Engineer: The target is a putative tail component of the bacteriophage HK97-gp10 type, from Anaerotignum.

Target sequence: MARWAKVDFKQLTKLRDEVNKFHGEEFPKFQEKMEREMATRLVLKALKRTPTDPKDSPGIRAGWSIGDVRYEGGSYSIEVYNSCIYANSVEWGYLAKDGRTLIPGRFMLHLSEEELRQDADKVIEEKLMEVLRRGFP

Starting minibinder sequence: SKEEILDELEKQLKAVIDEKAEVGKELIDNEEELFEAGIENLENGSEEVKKKIDELEEKIAENEEKLEELSEKFLELVKQFLEVKAAN

In silico complex, binder last:
């Protein structure tokens, strides 16, 4: 089964009403851009944790994908997933072919989500400062 | 002048971002210490370990409260920046 993560930044939702007073529809474009930026960072982090030996995990590195930005319930989100059919087993762990040996999980996405959580706010806030100085396009 | 006000607001925004990053690092460090203390408590639940856990939980709550306060300040400064920039 594919492995899925949903990326959602609630701090930007709080800012929307204030920024829209001045810029109309330009802040939603910033929100969409930030969703894509964070999804890209998440995939790059996950790739660093994804097995590289084709004997062990053929095709899994090529399975990383970024979905479309969605607007639902007043917030923006984006999905990051791996379409490789055994990605979930590599993420959480599985029994080897001998039925006895436990192969421990790699936590490719889980650990990458935690790492992203640590620095996402600063990245977003710095990007917002850049846009505030230049003005929205 | 308008430019001097915007420059000052930018400086304050940068200071808030940097302080949020510093408090965020403190929060993560405290959470890691709490995790380590939790393991020690399972192995040897002394009164000293339990007191350390309580102290770390208090520090974490303080970090979280400060981060919320700084987030509100960030939002207010962004609002002020936009109001000044839009003024004629």

Analyst: However plausible they look, all the structures and binding effects here are computed, not measured.

Engineer: The first step changes the binder with p.Glu10Leu and p.Ile28Val. What happens?

Analyst: It ranks level with the parent sequence, the best design so far, which stays. In the binder's first helix, Leu10 trades a salt bridge to target Arg133 for nonpolar contact with that residue and Met129, perhaps an even exchange. The shorter Val28 only grazes target Gln118.

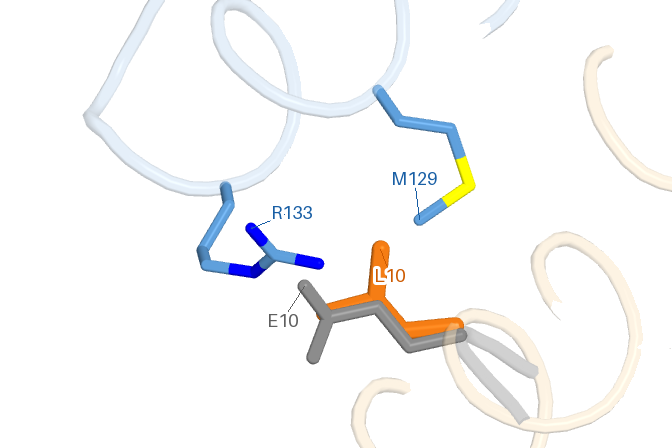
Binder p.Glu10Leu by target Met129 and Arg133, with the old side chain gray, the new one orange and target residues blue. In every panel, a dashed line is a polar contact in that particular model; the text follows the consensus of the predictions, so the two can differ.

Engineer: What about p.Leu13Ile, p.Lys79Ile and p.Leu82Tyr?

Analyst: Predicted binding is about the same, so they are dropped. Binder Ile13 gains contact with target Met129, while Ile79, in the second helix, gives up target Glu18. Binder Tyr82 keeps target Val19 but exchanges Phe22 and Leu132 for Leu15 and His23. Gains and losses may cancel.

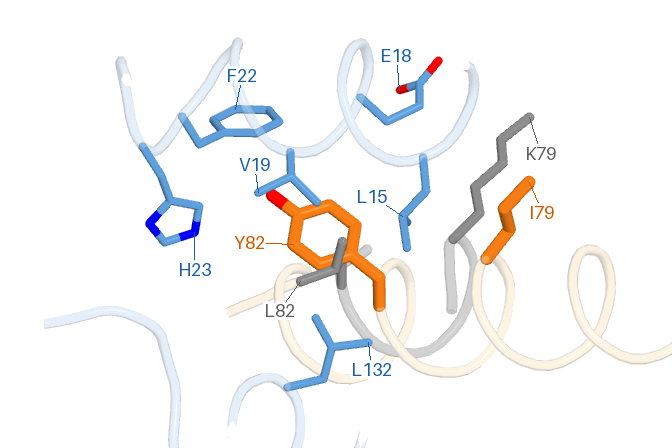
Binder p.Leu82Tyr and p.Lys79Ile near target Leu15, Glu18, Val19, Phe22, His23 and Leu132.

Engineer: And p.Ile17Val, p.Lys20Asn and p.Glu83Asp?

Analyst: That design ranks lower, with no reliable placement on the target. Binder Ile17 normally nestles among target Lys122, Glu125, Glu126 and Met129, and binder Lys20 pairs with that glutamate at 125. Shrinking one and neutralizing the other could loosen the first helix. Binder Glu83 has little contact to lose.

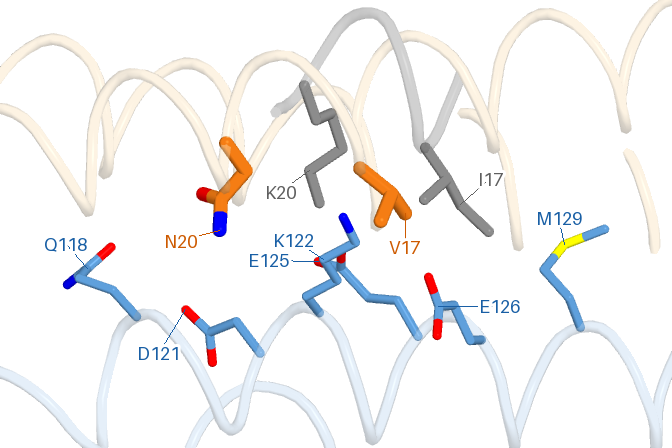
Binder p.Ile17Val and p.Lys20Asn near target Lys122, Glu125, Glu126 and Met129.

Engineer: How do p.Lys14Gly and p.Lys20Ala fare?

Analyst: They are predicted to bind worse, and the docking becomes uncertain. Alanine cannot keep binder Lys20's salt bridge to target Glu125. Binder Lys14 only brushes target Met129, but glycine tends to destabilize helices, so either change could be responsible.

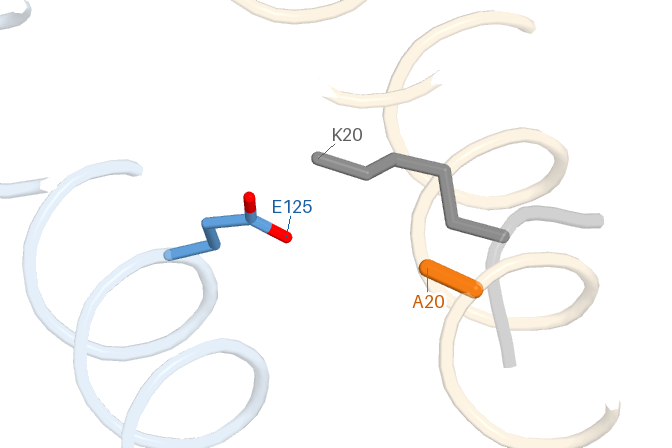
Binder p.Lys20Ala beside target Glu125.

Engineer: Suppose we make p.Lys14Ile and p.Phe81Ser.

Analyst: The pair ranks lower, without a dependable bound structure. Binder Phe81 rests against target Leu132 and Arg133, a surface that small, polar serine can hardly cover. That seems likelier to matter than the peripheral binder position 14, though the changes are not separated.

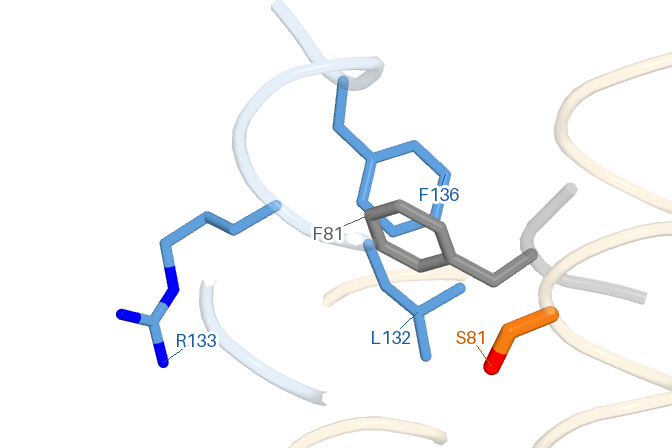
Binder p.Phe81Ser near target Leu132, Arg133 and Phe136.

Engineer: What comes of p.Glu68Met with p.Leu82Ile?

Analyst: The ranking hardly moves, and the parent sequence stays. Binder position 68 makes no lasting contact either way. Binder Ile82 meets target Val19, Phe22 and Leu132 just as leucine does, so this hydrophobic patch seems to accept either shape.

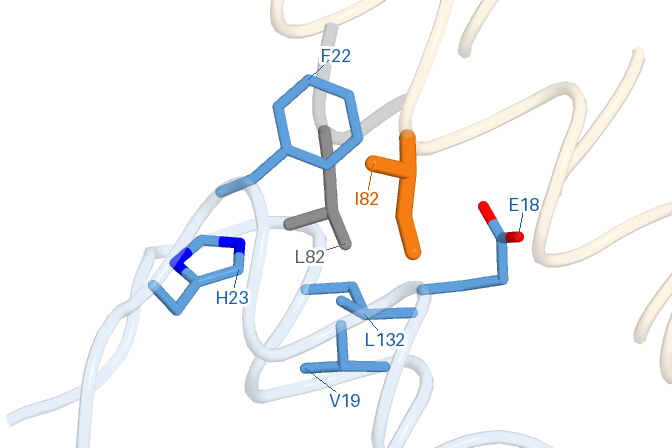
Binder p.Leu82Ile near target Val19, Phe22 and Leu132.

Engineer: And p.Leu82Asn with p.Lys85Glu?

Analyst: Binding is predicted to be worse, and no trustworthy arrangement emerges. Binder Asn82 would put a polar amide on that same hydrophobic patch. Binder Lys85 donates hydrogen bonds to the backbone of target Leu132 and Arg133, which a glutamate side chain cannot do. Both losses may count.

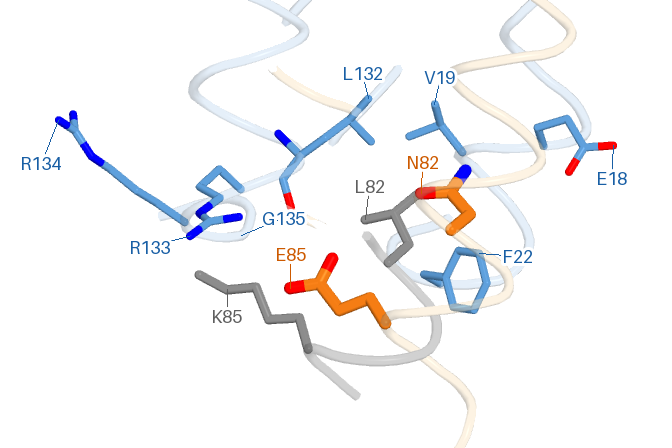
Binder p.Leu82Asn and p.Lys85Glu near target Val19, Phe22, Leu132 and Arg133.

Engineer: This step combines p.Lys20Gln, p.Ala21Trp and p.Leu82Ile.

Analyst: It ranks lower, and its position on the target is unresolved. Binder Ile82 is tolerated in an earlier step, which points toward the other two. Gln20 lacks the charge to pair with target Glu125, and tryptophan may not fit where binder Ala21 skims target Lys122.

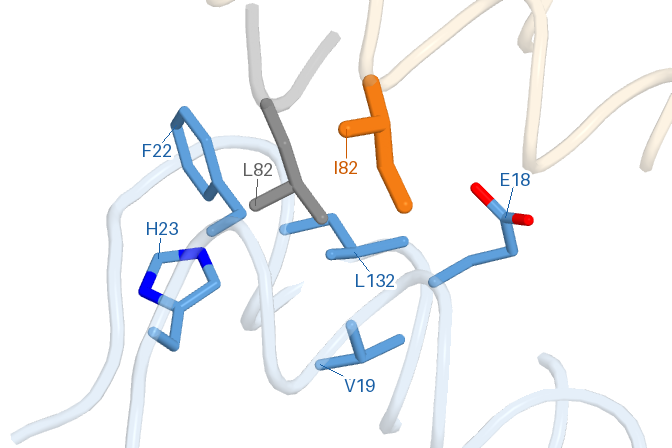
Binder p.Leu82Ile with target Glu18, Val19, Phe22, His23 and Leu132.

Engineer: What do p.Ile17Ala and p.Phe74Leu do?

Analyst: The design is predicted to bind worse and finds no convincing fit. Alanine removes most of binder Ile17's side chain, while leucine replaces the ring that binder Phe74 lays against target Glu125 and Leu128. Both helices probably lose grip on the same target helix.

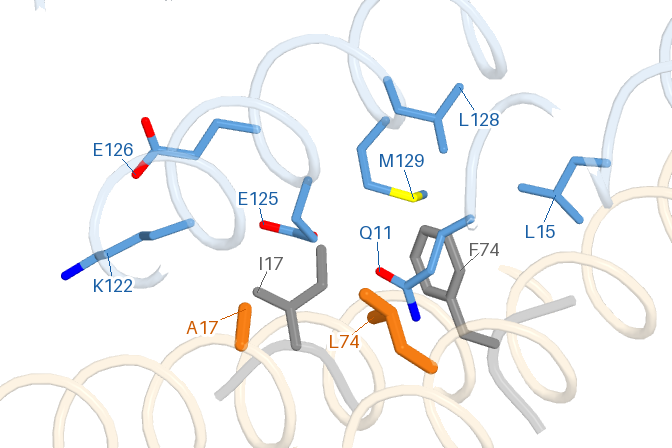
Binder p.Ile17Ala and p.Phe74Leu near target Lys122, Glu125, Glu126, Leu128 and Met129.

Engineer: How about p.Ile17Leu and p.Glu68Ala?

Analyst: These rank lower, with the complex poorly defined. Binder position 68 has no stable contact and accepts methionine, so suspicion falls on Leu17. Leucine matches isoleucine in size but branches differently, which suggests that shape matters between target Lys122 and Met129.

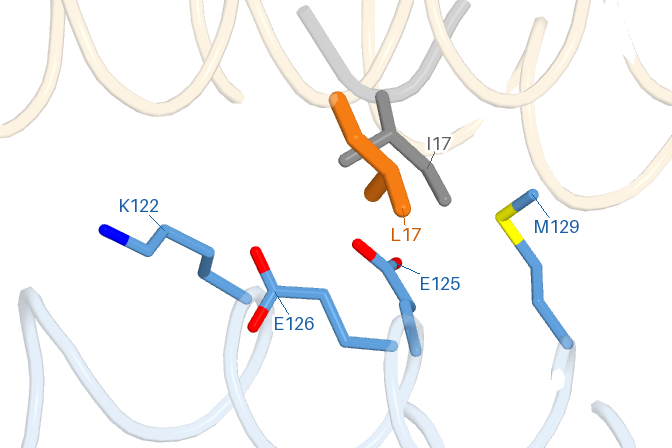
Binder p.Ile17Leu among target Lys122, Glu125, Glu126 and Met129.

Engineer: What happens with p.Leu13Gln and p.Leu75Phe?

Analyst: This design is predicted to bind better and becomes the parent sequence. Binder Gln13 lies against target Met129, which leucine scarcely reaches. Binder Phe75 keeps target Leu15 and adds target Lys14. The extra coverage may outweigh lost packing of binder Lys20 on target Glu125 and binder Val78 on target Leu132, but neither change can claim the gain alone.

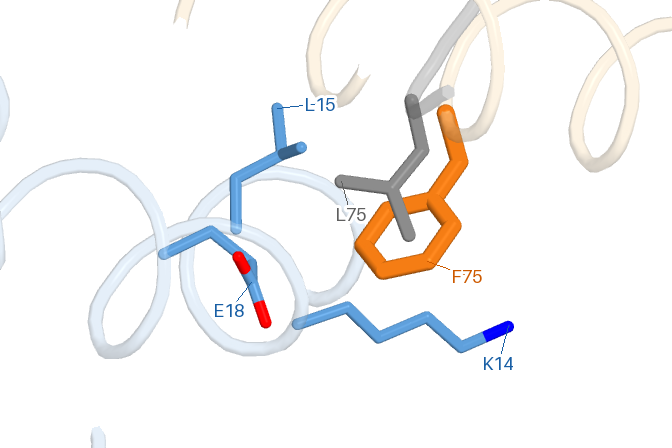
Binder p.Leu75Phe near target Lys14, Leu15 and Glu18.

Engineer: From there, what about p.Lys14Arg and p.Glu72Asn?

Analyst: They rank about equal with the parent sequence and are not kept. Binder Arg14 forms a salt bridge to target Glu126, while binder Asn72 loses one to target Lys14. Elsewhere, binder Lys20 gains a bridge to target Asp121 and binder Asp18 loses its bridge to target Lys122. The charge pairs seem to trade evenly.

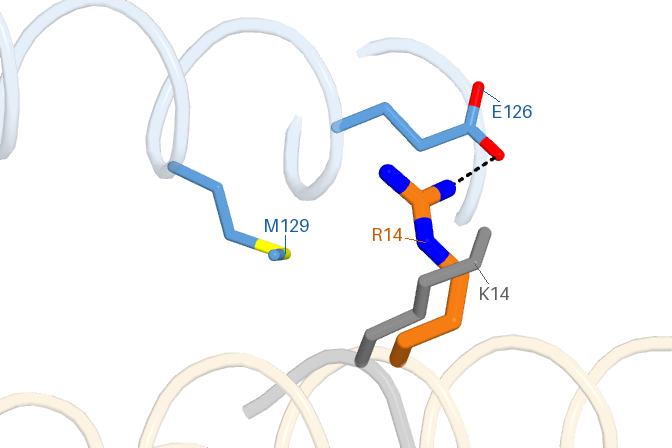
Binder p.Lys14Arg near target Glu126 and Met129.

Engineer: And p.Gln13Ala with p.Ala21Ile?

Analyst: That is predicted to bind far worse, with no credible docking. Binder Ala13 is probably too short to keep glutamine's contact with target Met129. Binder Ile21 adds bulk beside target Lys122, so crowding is possible, as with tryptophan there.

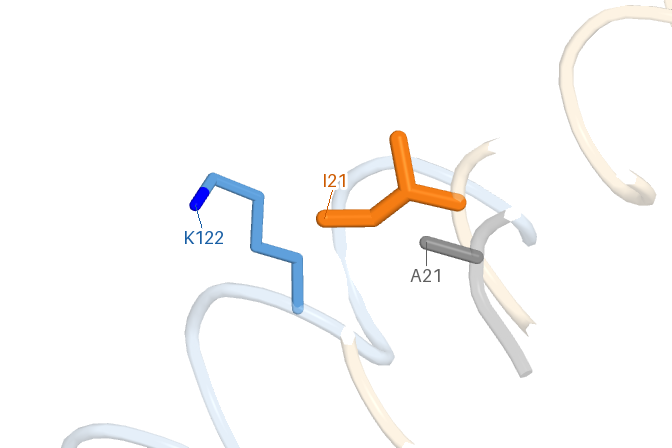
Binder p.Ala21Ile beside target Lys122.

Engineer: Take p.Glu68Asp, p.Phe75Val and p.Ala86Asp together.

Analyst: The design ranks far higher, and all three enter the parent sequence. Binder Asp86 keeps the contact with target Phe22 and adds a hydrogen bond to target His23, in a loop. Binder Val75 still reaches target Lys14 and Leu15, so a ring appears unnecessary, and binder Asp68 just brushes that lysine. Binder Lys20 also gains a salt bridge to target Asp121. The new polar contacts may help, but no single change is isolated.

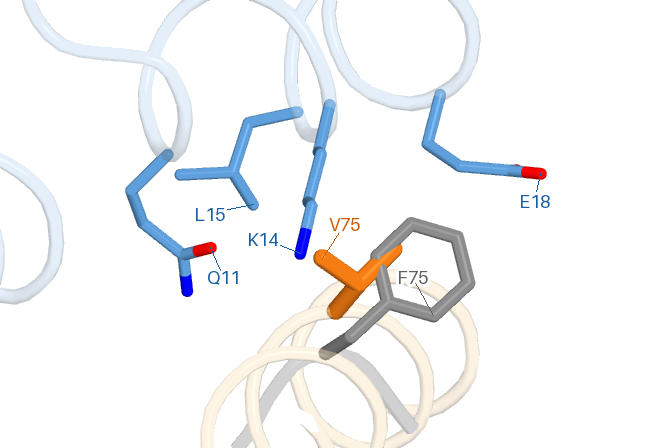
Binder p.Phe75Val near target Gln11, Lys14, Leu15 and Glu18.

Engineer: What follows from p.Glu3Arg, p.Glu72Tyr and p.Ala87Ile?

Analyst: Predicted binding is essentially unchanged, so the parent sequence stands. Binder Arg3 replaces a salt bridge to target Arg133 with like charges, and binder Ile87 leaves target Phe22. Binder Tyr72 leans on target Lys14, whose salt bridge passes to binder Asp68, perhaps compensating. Binder Asp86 loses its bond to target His23, so that bond alone is unlikely to explain the previous gain.

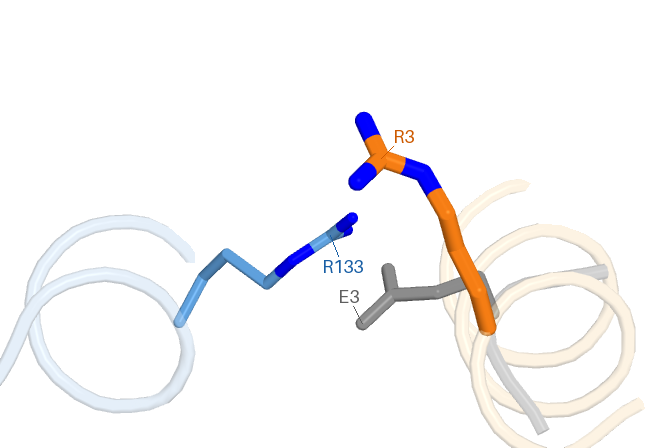
Binder p.Glu3Arg beside target Arg133.

Engineer: What of p.Lys14Glu, p.Leu27Ile and p.Phe74Val?

Analyst: They rank lower. In the parent sequence, binder Phe74 spans target Leu15, Glu125 and Met129, whereas valine reaches only the glutamate. That lost hydrophobic cover is a plausible cause. Binder Glu14 makes no lasting contact, and although binder Ile27 gains target Gln118, binder Glu31 loses its salt bridge to target Arg117.

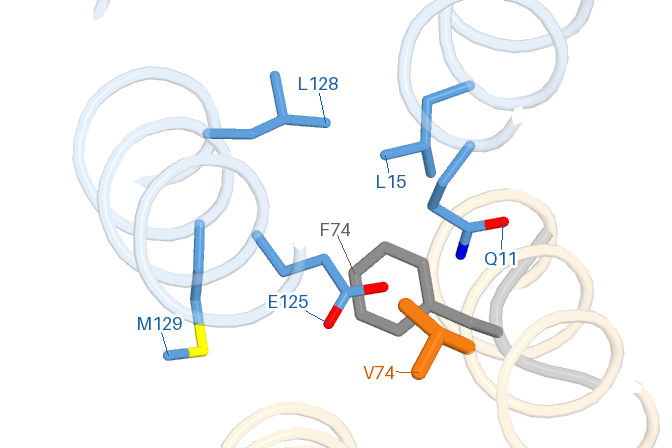
Binder p.Phe74Val near target Leu15, Glu125, Leu128 and Met129.

Engineer: How do p.Ile17Phe and p.Glu72Met compare?

Analyst: They are predicted to bind far worse, and the contacts do not explain the size of the drop. Binder Phe17 touches the same target residues, Lys122, Glu125 and Glu126. Binder Met72 and Asp18 lose salt bridges to target Lys14 and Lys122 respectively, but both losses are tolerated in an earlier step. A poorly fitting ring at binder position 17 is my inference.

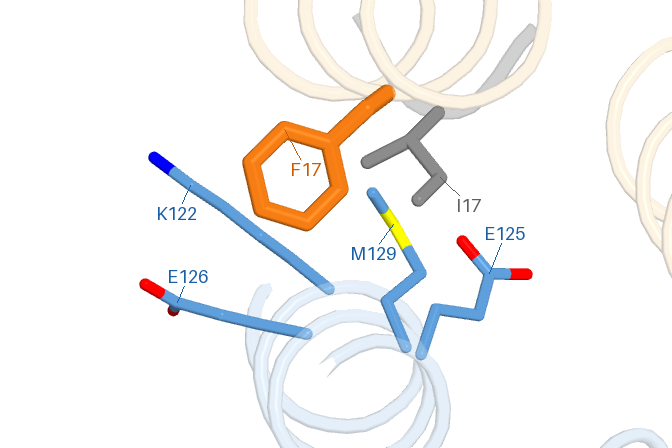
Binder p.Ile17Phe among target Lys122, Glu125, Glu126 and Met129.

Engineer: And p.Glu31Gln, p.Glu72Asn and p.Phe81Trp?

Analyst: The ranking is much the same, and none is kept. Binder Trp81 covers target Leu132 and Arg133 as phenylalanine does. Binder Gln31 sheds both an attraction to target Arg117 and a repulsion from Glu114. Binder Asn72 hydrogen-bonds to target Lys14, while binder Asp68 gains salt bridges to target Lys10 and Lys14, possibly making up for the missing charge.

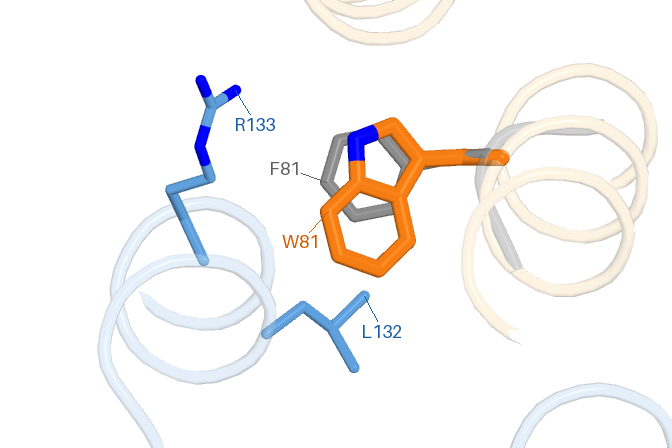
Binder p.Phe81Trp against target Leu132 and Arg133.

Engineer: What about p.Ile17Glu with p.Val75Tyr?

Analyst: That design ranks far lower and has no reliable bound arrangement. Binder Glu17 would bring negative charge into a nonpolar contact beside target Glu125 and Glu126. Binder Tyr75 may also fit badly by target Lys14 and Leu15, though phenylalanine is accepted there, making position 17 the stronger suspect.

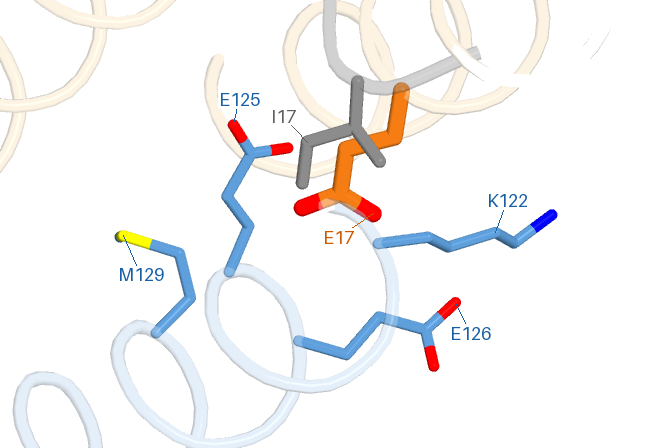
Binder p.Ile17Glu near target Lys122, Glu125, Glu126 and Met129.

Engineer: Which design is best overall?

Analyst: The one carrying p.Leu13Gln, p.Glu68Asp, p.Leu75Val and p.Ala86Asp relative to the start. It is predicted to bind far better than the starting design, with a confidently modelled interface.

Its sequence: SKEEILDELEKQQKAVIDEKAEVGKELIDNEEELFEAGIENLENGSEEVKKKIDELEEKIAENEEKLDELSEKFVELVKQFLEVKDAN

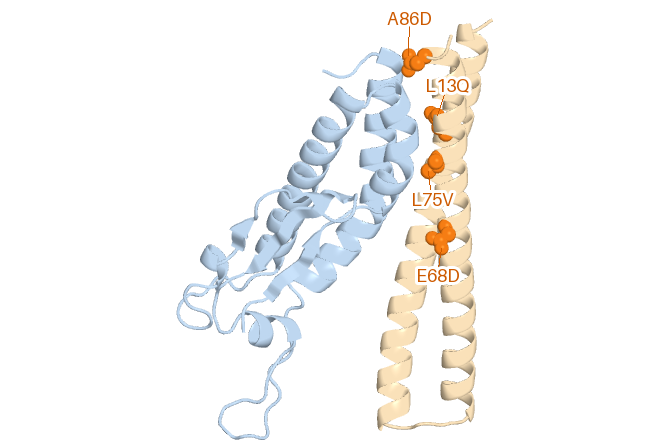
The whole final complex, with the target pale blue, the binder pale orange and side chains that differ from the start as orange spheres.

Engineer: So what does this target want from a binder?

Analyst: The predictions favor a second helix that covers target Leu15, Val19, Phe22, Met129 and Leu132 with hydrophobic side chains. On the binder, that means Phe74, Val75, Val78, an aromatic at 81 and leucine or isoleucine at 82. On the first helix they favor Ile17, since every design replacing it ranks lower, though always alongside other changes.

Around that core, they favor binder Lys20 facing target Asp121 and Glu125, a small residue at binder position 21, and binder Lys85 by target Leu132 and Arg133. Binder Gln13, Asp68 and Asp86 belong to the improved combinations, with their individual worth unknown. The outer salt bridges from binder positions 3, 10, 31 and 72 look negotiable. The predictions argue against shrinking binder Phe74, putting small polar residues at 81 or 82, adding bulk at 21, removing the charge at 20, or altering the shape or charge of Ile17.